Designing a minibinder for a universal stress protein

A histidine sits on one helix of the target, a universal stress protein from Cyanobacteriota, offering a ring that can both lie against other side chains and form hydrogen bonds. Nearby are hydrophobic residues and a strand with backbone available for pairing. Every structure and binding effect described here comes from a computer model's assessment, and none is measured.

Target sequence: MKKIVVALDFSDQTSEILAHAQTFAQIFQSKLWLIHVADPEPEFIGMSTGPQDQRDRLAEIYKNEHHHIQEEAKLLRDQGFETVGLLVQGQTVPALLKEAEKLGADLIIVGSHGRSGLQKFLLGSVSQEILPKAPCPVLVIPPKEELAQ

Starting binder, 63 residues: MKKEIIKAILSYKGLRAEFFYEKEGDKSKIYAILNKPIKKKKELIIFLLIFLYFIFFVYKKFN

Here is the predicted structure of the unmutated complex.
Amino acid sequence: MKKIVVALDFSDQTSEILAHAQTFAQIFQSKLWLIHVADPEPEFIGMSTGPQDQRDRLAEIYKNEHHHIQEEAKLLRDQGFETVGLLVQGQTVPALLKEAEKLGADLIIVGSHGRSGLQKFLLGSVSQEILPKAPCPVLVIPPKEELAQ
Amino acid sequence: MKKEIIKAILSYKGLRAEFFYEKEGDKSKIYAILNKPIKKKKELIIFLLIFLYFIFFVYKKFN
Repeated sequence: MKKIVVALDFSDQTSEILAHAQTFAQIFQSKLWLIHVADPEPEFIGMSTGPQDQRDRLAEIYKNEHHHIQEEAKLLRDQGFETVGLLVQGQTVPALLKEAEKLGADLIIVGSHGRSGLQKFLLGSVSQEILPKAPCPVLVIPPKEELAQ
Repeated sequence: MKKEIIKAILSYKGLRAEFFYEKEGDKSKIYAILNKPIKKKKELIIFLLIFLYFIFFVYKKFN
């Protein structure tokens, strides 16, 4: 377990996912790749708005997401973990699988979010789609639960 | 009463293992539920490595 791909979406699960990844890296002296897949270009609203304004806004979004993933990677490096932050543009599952294969990843760590109306182990669409296609073990981290009385 | 649950799910080549830590008051338990018997050595090794990690993660969280 030397090469670990960690998928991050900057949700409220991000810190829990990173805690699991750090525990793995402590035990196995693993190198971490923190990967965020940026969504495809958003649909344009207001056809009278110039395409340049929409491109400038998209570029700013990607710049901010890139800074975010690099900040997370730096925090882990400051704690002594060998870590790379990577922003990839594209479809989430194909992009994650492509990077995992390219890197020769030994483990993929993904988060899960409960969806309204979905009742299966609180898995999100990303984790459900990646599991049958992954070239290596996948560890899925669901959100925390507290029992209601 | 509050019940604290930590869960992680391993998926590897048709093997699925759900790892649980449950704490309710002073009682706690840690266990795994598998979808099939483990028949291959590589599956067993990966399962044991992930279970070891999960036990250590739970231990660190509460110490």

At the start, I9 and S11 in the binder's first strand form backbone hydrogen bonds with target V140 and V138. The binder's helix lies along the target helix that carries the histidine, H20. Each design below applies edits to the binder's parent sequence, meaning the best one so far, and is compared with it.

Q: What does L10->A/F57->L do, with one edit in the first strand and one in the helix?

A: Predicted binding is much weaker, so the parent sequence stays. Binder F57 rests against target A19, H20 and T23, while binder L10 only grazes the target strand. The model cannot place the edited binder reliably. Both side chains shrink, which may cost packing, but their effects cannot be separated.

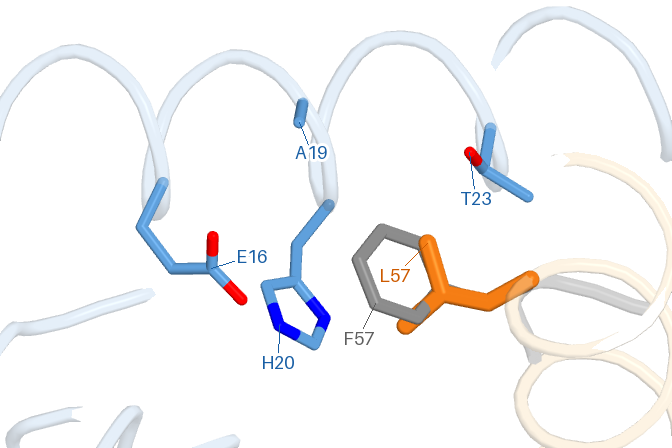
F57->L beside target E16, A19, H20 and T23, with the old side chain gray, the new one orange and target residues blue. Here and below, any dashes link polar atoms that lie close in one sampled model; only those that persist from model to model count as bonds in the text.

Q: How does K61->R, near the end of the helix, fare?

A: It outperforms in silico and becomes the parent sequence. Like lysine, arginine forms a salt bridge with target E16 and lies near the like charge of target K144. Its broader charged group may suit the glutamate better. Elsewhere, binder I5 gains contact with target L147.

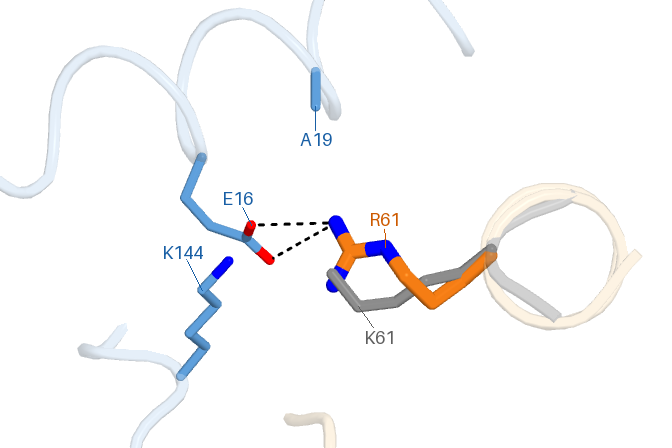
K61->R with target E16, A19 and K144.

Q: What follows from I9->Y/S11->I/Y12->M/K60->T?

A: The predicted effect is strongly negative, and the edits are dropped. In the parent sequence, I9 and S11 pair with the target strand, Y12 leans on target P137, and K60 hydrogen bonds to target Q26. No dependable arrangement emerges for this design, so the damage cannot be traced to one contact.

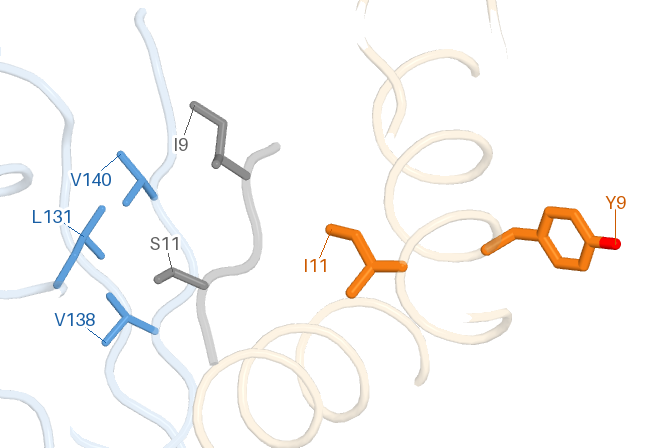
I9->Y/S11->I laid onto the parent's pose, with target L131, V138 and V140.

Q: What about S11->A/I46->W, in the first strand and the helix?

A: Predicted binding is stronger, and both edits carry forward. Binder A11 keeps the backbone bond to target V138 and the contact with target L131, neither of which needs serine's hydroxyl. Where isoleucine meets only target P137, tryptophan also reaches target M1, D106 and L107. Wider coverage or a less polar position 11 could each explain the gain.

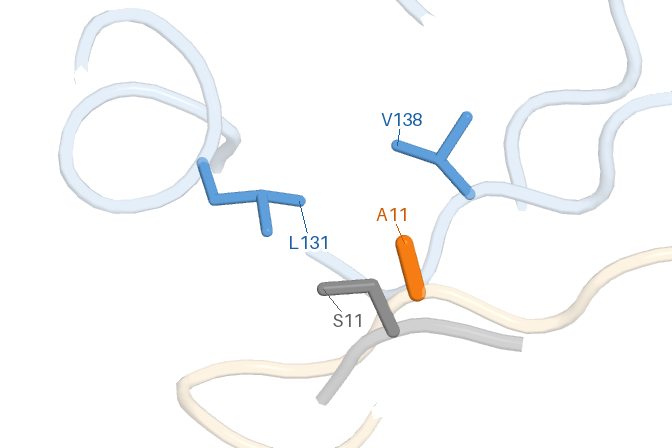
S11->A next to target L131 and V138.

Q: How does Y12->F/W46->T compare?

A: It underperforms badly in silico and is set aside. Binder F12 lacks tyrosine's hydroxyl but holds target P137 and adds target C136. The small threonine retains target P137 while losing target M1, D106 and L107. That lost surface may matter here, but so may the edit at position 12.

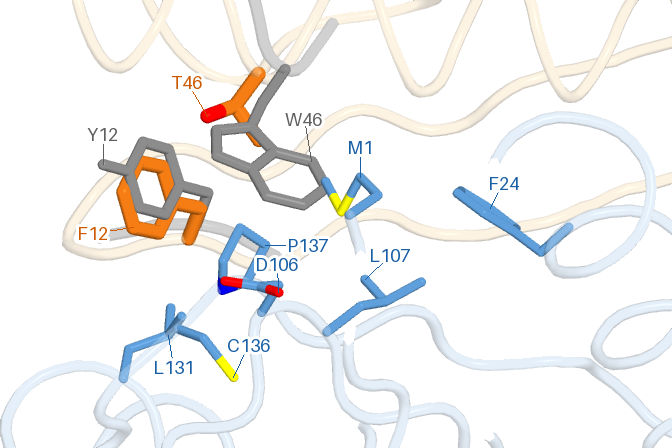
Y12->F/W46->T among target M1, F24, D106, L107, L131, C136 and P137.

Q: What happens with K7->I/Y12->Q/K13->V/F56->T?

A: The combination is predicted to be very damaging and is not kept. Beforehand, binder K7 lies against target P142 and L147, binder Y12 against target P137, and binder F56 against target T23 and I27; the binder's loop residue K13 skims target L131. Afterward, the binder's placement is uncertain. Trading two aromatic rings for polar groups plausibly removes useful packing.

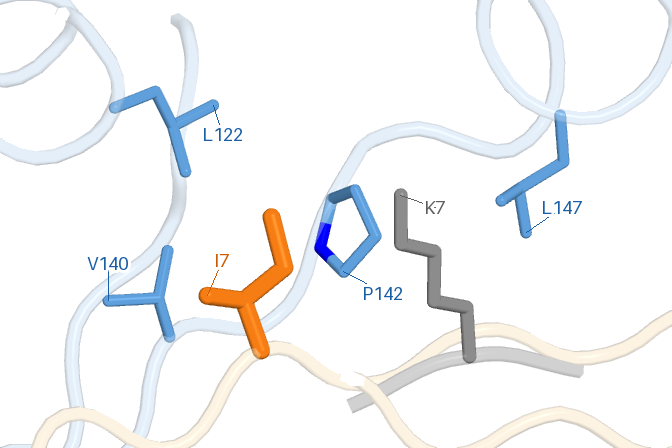
K7->I laid onto the parent's pose, with target L122, V140, P142 and L147.

Q: What comes of L49->Q/L52->G/Y53->W/F57->H, all in the helix?

A: Predicted binding is far weaker, leaving the parent sequence in place. The original residues cover target M1 and the target helix from A19 to F28, with binder Y53 hydrogen bonding to target H20. The model finds no convincing fit for the replacements. Glycine tends to destabilize helices and tryptophan lacks tyrosine's hydroxyl, so several causes are possible.

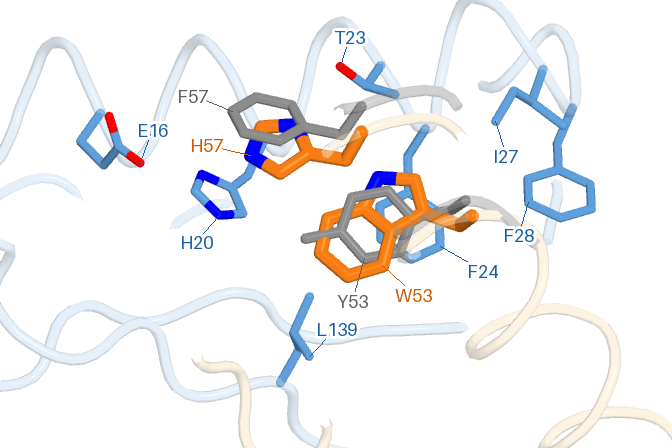
Y53->W/F57->H with target E16, H20, T23, F24, I27, F28 and L139.

Q: What is the effect of Y12->W/R16->L/F57->Q/K60->Q?

A: It is predicted to be sharply negative, and nothing carries forward. Binder W12 adds target C136, but binder Q57 keeps only target H20, giving up A19 and T23, and binder Q60 loses the bond to target Q26. Position 16, in the binder's second strand, loses a faint touch on target S127. Contacts with target D106, L139 and L147 also disappear, suggesting a generally looser fit.

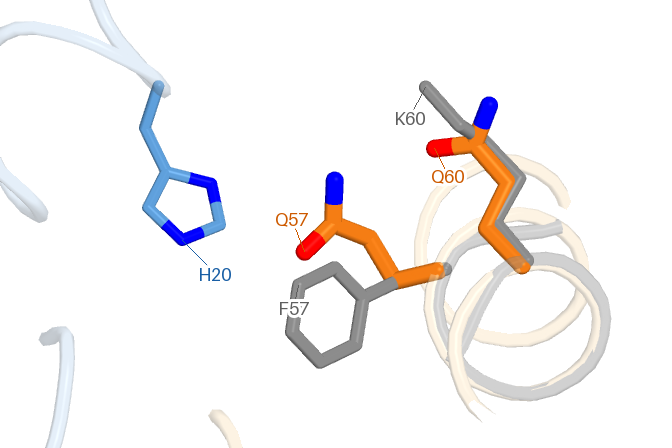
F57->Q/K60->Q near target H20, with the old binder laid onto the new pose.

Q: How does I5->R/R16->L, in the first and second strands, turn out?

A: The pair is predicted to be tolerated, with no clear gain, so the parent sequence stands. Binder position 5 exchanges hydrophobic contact with target L147 for a salt bridge to target E145. Binder K7 also leaves target L147, and binder L16 has no consistent partner on the target. Gains and losses may cancel, or these peripheral contacts may count for little.

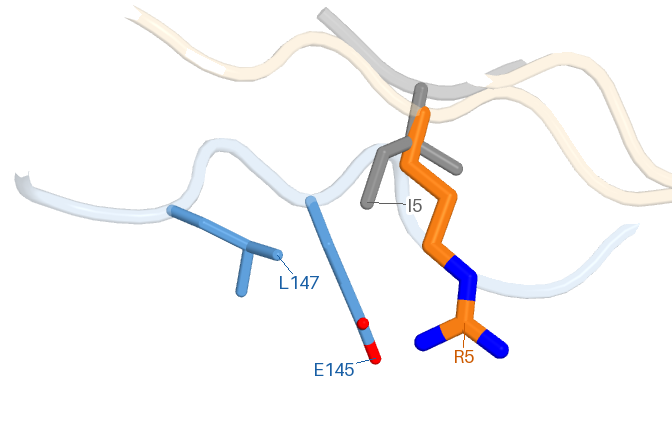
I5->R with target E145 and L147.

Q: What does L52->I do in the helix?

A: Predicted binding is about the same, and leucine stays. It brushes target I27 and F28, whereas isoleucine brushes only I27; meanwhile binder I50 picks up target L139. A swap between similar hydrophobic residues at the rim probably disturbs little.

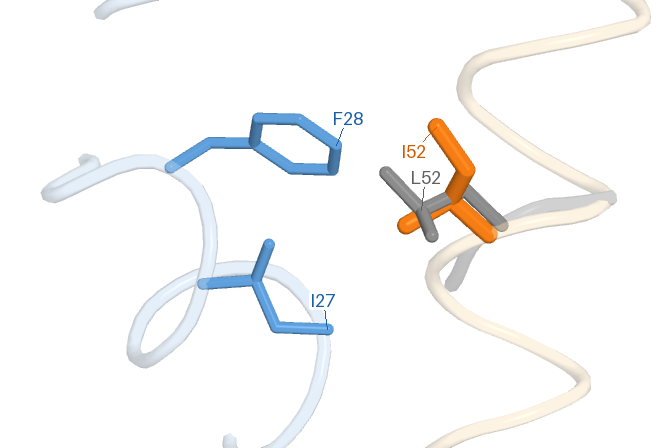
L52->I beside target I27 and F28.

Q: And Y53->F, at the next position?

A: Predicted binding is much weaker, so tyrosine is retained. Phenylalanine preserves the contacts with target H20, T23, F24 and L139, and even adds I27, but the hydrogen bond to target H20 is gone. Since the edit removes only a hydroxyl, that bond is the likely reason. Hydrophobic contact alone appears insufficient beside this histidine.

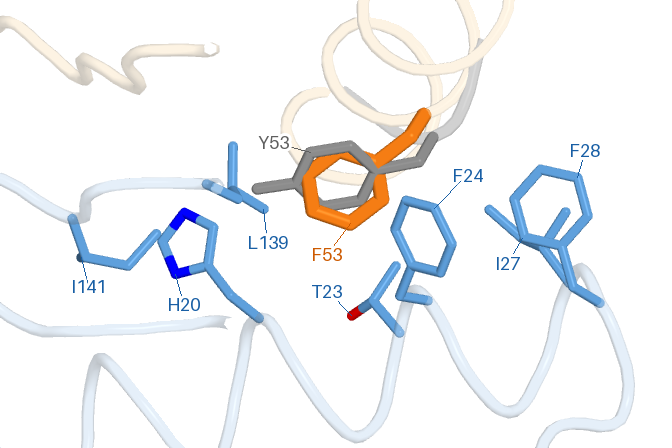
Y53->F among target H20, T23, F24, I27, F28, L139 and I141.

Q: How does I6->L/L10->I/R16->M/K60->N perform?

A: It underperforms by a wide margin in silico and is discarded. Binder I10 sits more fully against target P137, V138 and L139, binder N60 keeps the bond to target Q26, and binder M16 grazes target L123 in place of S127. However, binder positions 5 and 6 lose target L147, position 46 loses target L107, and position 56 loses target T23. These mixed changes do not readily explain so large a drop.

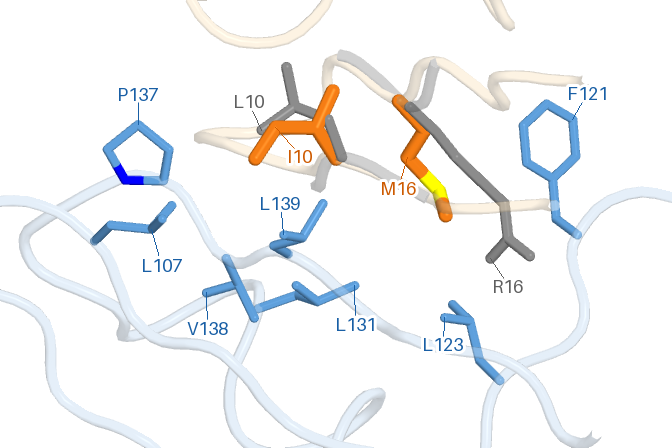
L10->I/R16->M with target L107, F121, L123, L131, P137, V138 and L139.

Q: What about the helix neighbors F56->M/F57->Y?

A: The predicted effect is roughly neutral, and the parent sequence is unchanged. Methionine still covers target T23 and I27, and tyrosine still covers target A19, H20 and T23, so both seem adequate substitutes. Binder I9 gains target L122, while binder R61 loses its salt bridge to target E16.

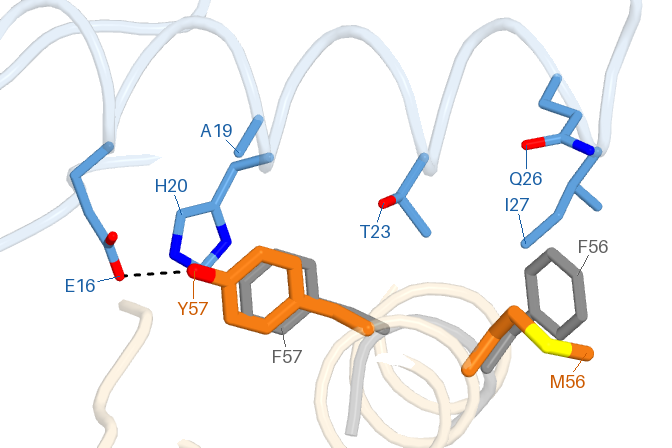
F56->M/F57->Y along target E16, A19, H20, T23, Q26 and I27.

Q: What happens with F56->W?

A: Predicted binding is weaker, and phenylalanine remains. It spans target T23 and I27, whereas tryptophan meets only I27. Binder W46 also loses target D106. The larger ring may fit this part of the helix less well than phenylalanine or flexible methionine.

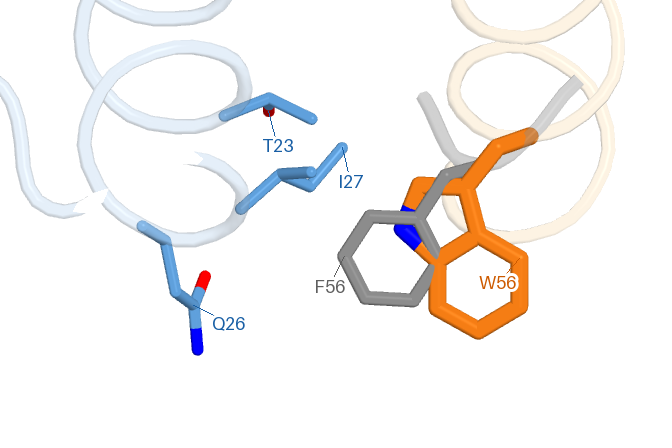
F56->W near target T23, Q26 and I27.

Q: How does A11->L, in the first strand, compare?

A: It is predicted to be tolerated without a clear advantage, so alanine stays. Leucine keeps the backbone bond to target V138 and the contact with target L131, and extends to target V140. Elsewhere, binder K7 loses target L147 and binder W46 loses target D106. There seems to be room here for a larger hydrophobic residue, but little reward.

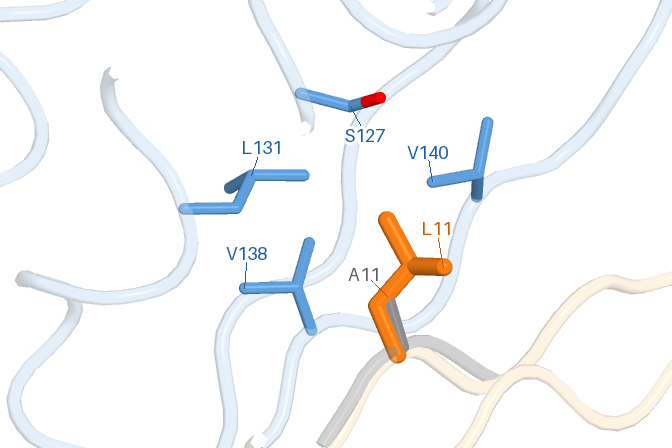
A11->L with target S127, L131, V138 and V140.

Q: What follows from K7->E/A11->P/Y53->L/F56->L?

A: This design is predicted to be severely damaging to binding and goes no further. Its position on the target is unresolved, so explanations rest on the old contacts. Proline lacks the backbone NH used in strand pairing, and leucine cannot supply tyrosine's bond to target H20. The edits also reverse a charge beside target P142 and remove a ring lying on target T23 and I27.

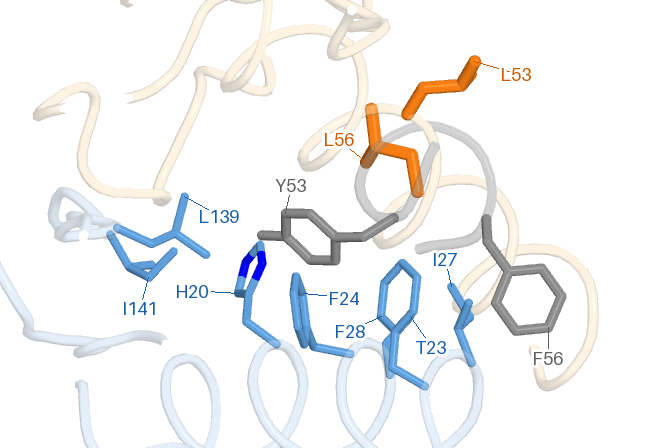
Y53->L/F56->L laid onto the parent's pose, with target H20, T23, F24, I27, F28, L139 and I141.

Q: What does I6->V/L10->R/L49->N/F57->Y do?

A: Predicted binding is far weaker, and the edits are left behind. No trustworthy complex is modelled. Arginine brings charge to a position bordering nonpolar target P137, V138 and L139, while asparagine replaces a leucine lying against target M1 and F28. These seem likelier causes than the mild edit near target L147 or the previously tolerated binder Y57, though none is isolated.

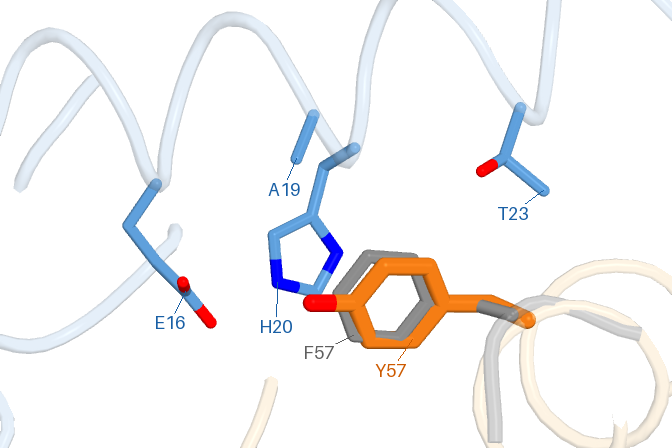
F57->Y laid onto the parent's pose, with target E16, A19, H20 and T23.

Q: How does A8->V/F19->L/W46->T/L49->H fare?

A: The combination is predicted to be advantageous and becomes the parent sequence. Where alanine hardly reaches the target strand, binder V8 settles against hydrophobic target L139 and I141. Binder H49 keeps target M1 and F28, and binder T46 keeps target M1 and P137 but gives up D106 and L107. Position 19, in the binder's second strand, makes no lasting target contact either way.

Elsewhere, binder Y12 gains target C136, binder L52 closes onto target F28, and binder I5 leaves target L147. Valine's added packing is a plausible contributor, but no single edit can be credited. W46->T also appears in an earlier design with much weaker predicted binding, which shows how much an outcome depends on the accompanying edits.

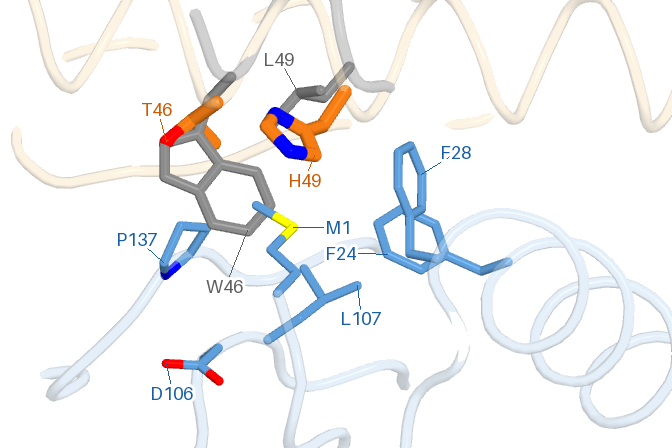
W46->T/L49->H among target M1, F24, F28, D106, L107 and P137.

Q: What comes of V8->R/K40->N/H49->K/F56->K?

A: The predicted effect is strongly negative, and the parent sequence holds. Binder V8, H49 and F56 face largely nonpolar surfaces, including target L139, F28 and I27 respectively, while the binder's loop residue K40 has no regular target contact. The model cannot settle where the edited binder sits. Burying positive charges against those surfaces is probably costly.

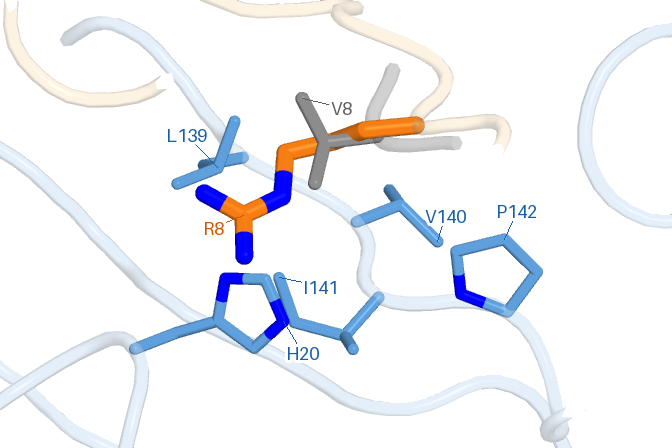
V8->R laid onto the parent's pose, with target H20, L139, V140, I141 and P142.

The best design overall differs from the start by A8->V/S11->A/F19->L/I46->T/L49->H/K61->R. Its predicted binding is far stronger than the starting binder's, and its interface is modelled with confidence.

Final sequence: MKKEIIKVILAYKGLRAELFYEKEGDKSKIYAILNKPIKKKKELITFLHIFLYFIFFVYKRFN

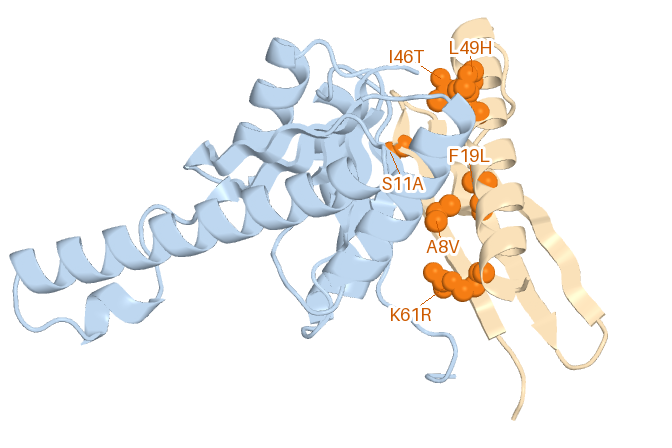
The whole final complex, with the target pale blue, the binder pale orange and side chains that differ from the start as orange spheres.

For this target, the predictions favor a binder that pairs strand with strand and lays a helix alongside. Binder positions 9 and 11 supply backbone bonds to target V140 and V138, with alanine or leucine acceptable at 11. The best design places valine at 8 against target L139 and I141, and tyrosine at 12 against target C136 and P137, although neither position is tested alone.

On the binder's helix, the clearest predicted preference is tyrosine at 53, with its ring enclosed and its hydroxyl bonded to target H20. Position 56 suits phenylalanine or methionine, position 57 phenylalanine or tyrosine, and position 61 arginine over lysine, opposite target E16. Hydrophobic residues at 50 and 52 cover target F24 and F28, and lysine at 60 bonds to target Q26. Positions 46 and 49 can vary, depending on the other edits.

The predictions argue against removing the hydroxyl at binder position 53 or enlarging 56 to tryptophan. Less directly, because the evidence comes from combined edits, they also disfavor losing the large aromatic ring at 57, proline in the pairing strand, glycine in the helix, and charged side chains against the target's hydrophobic patches.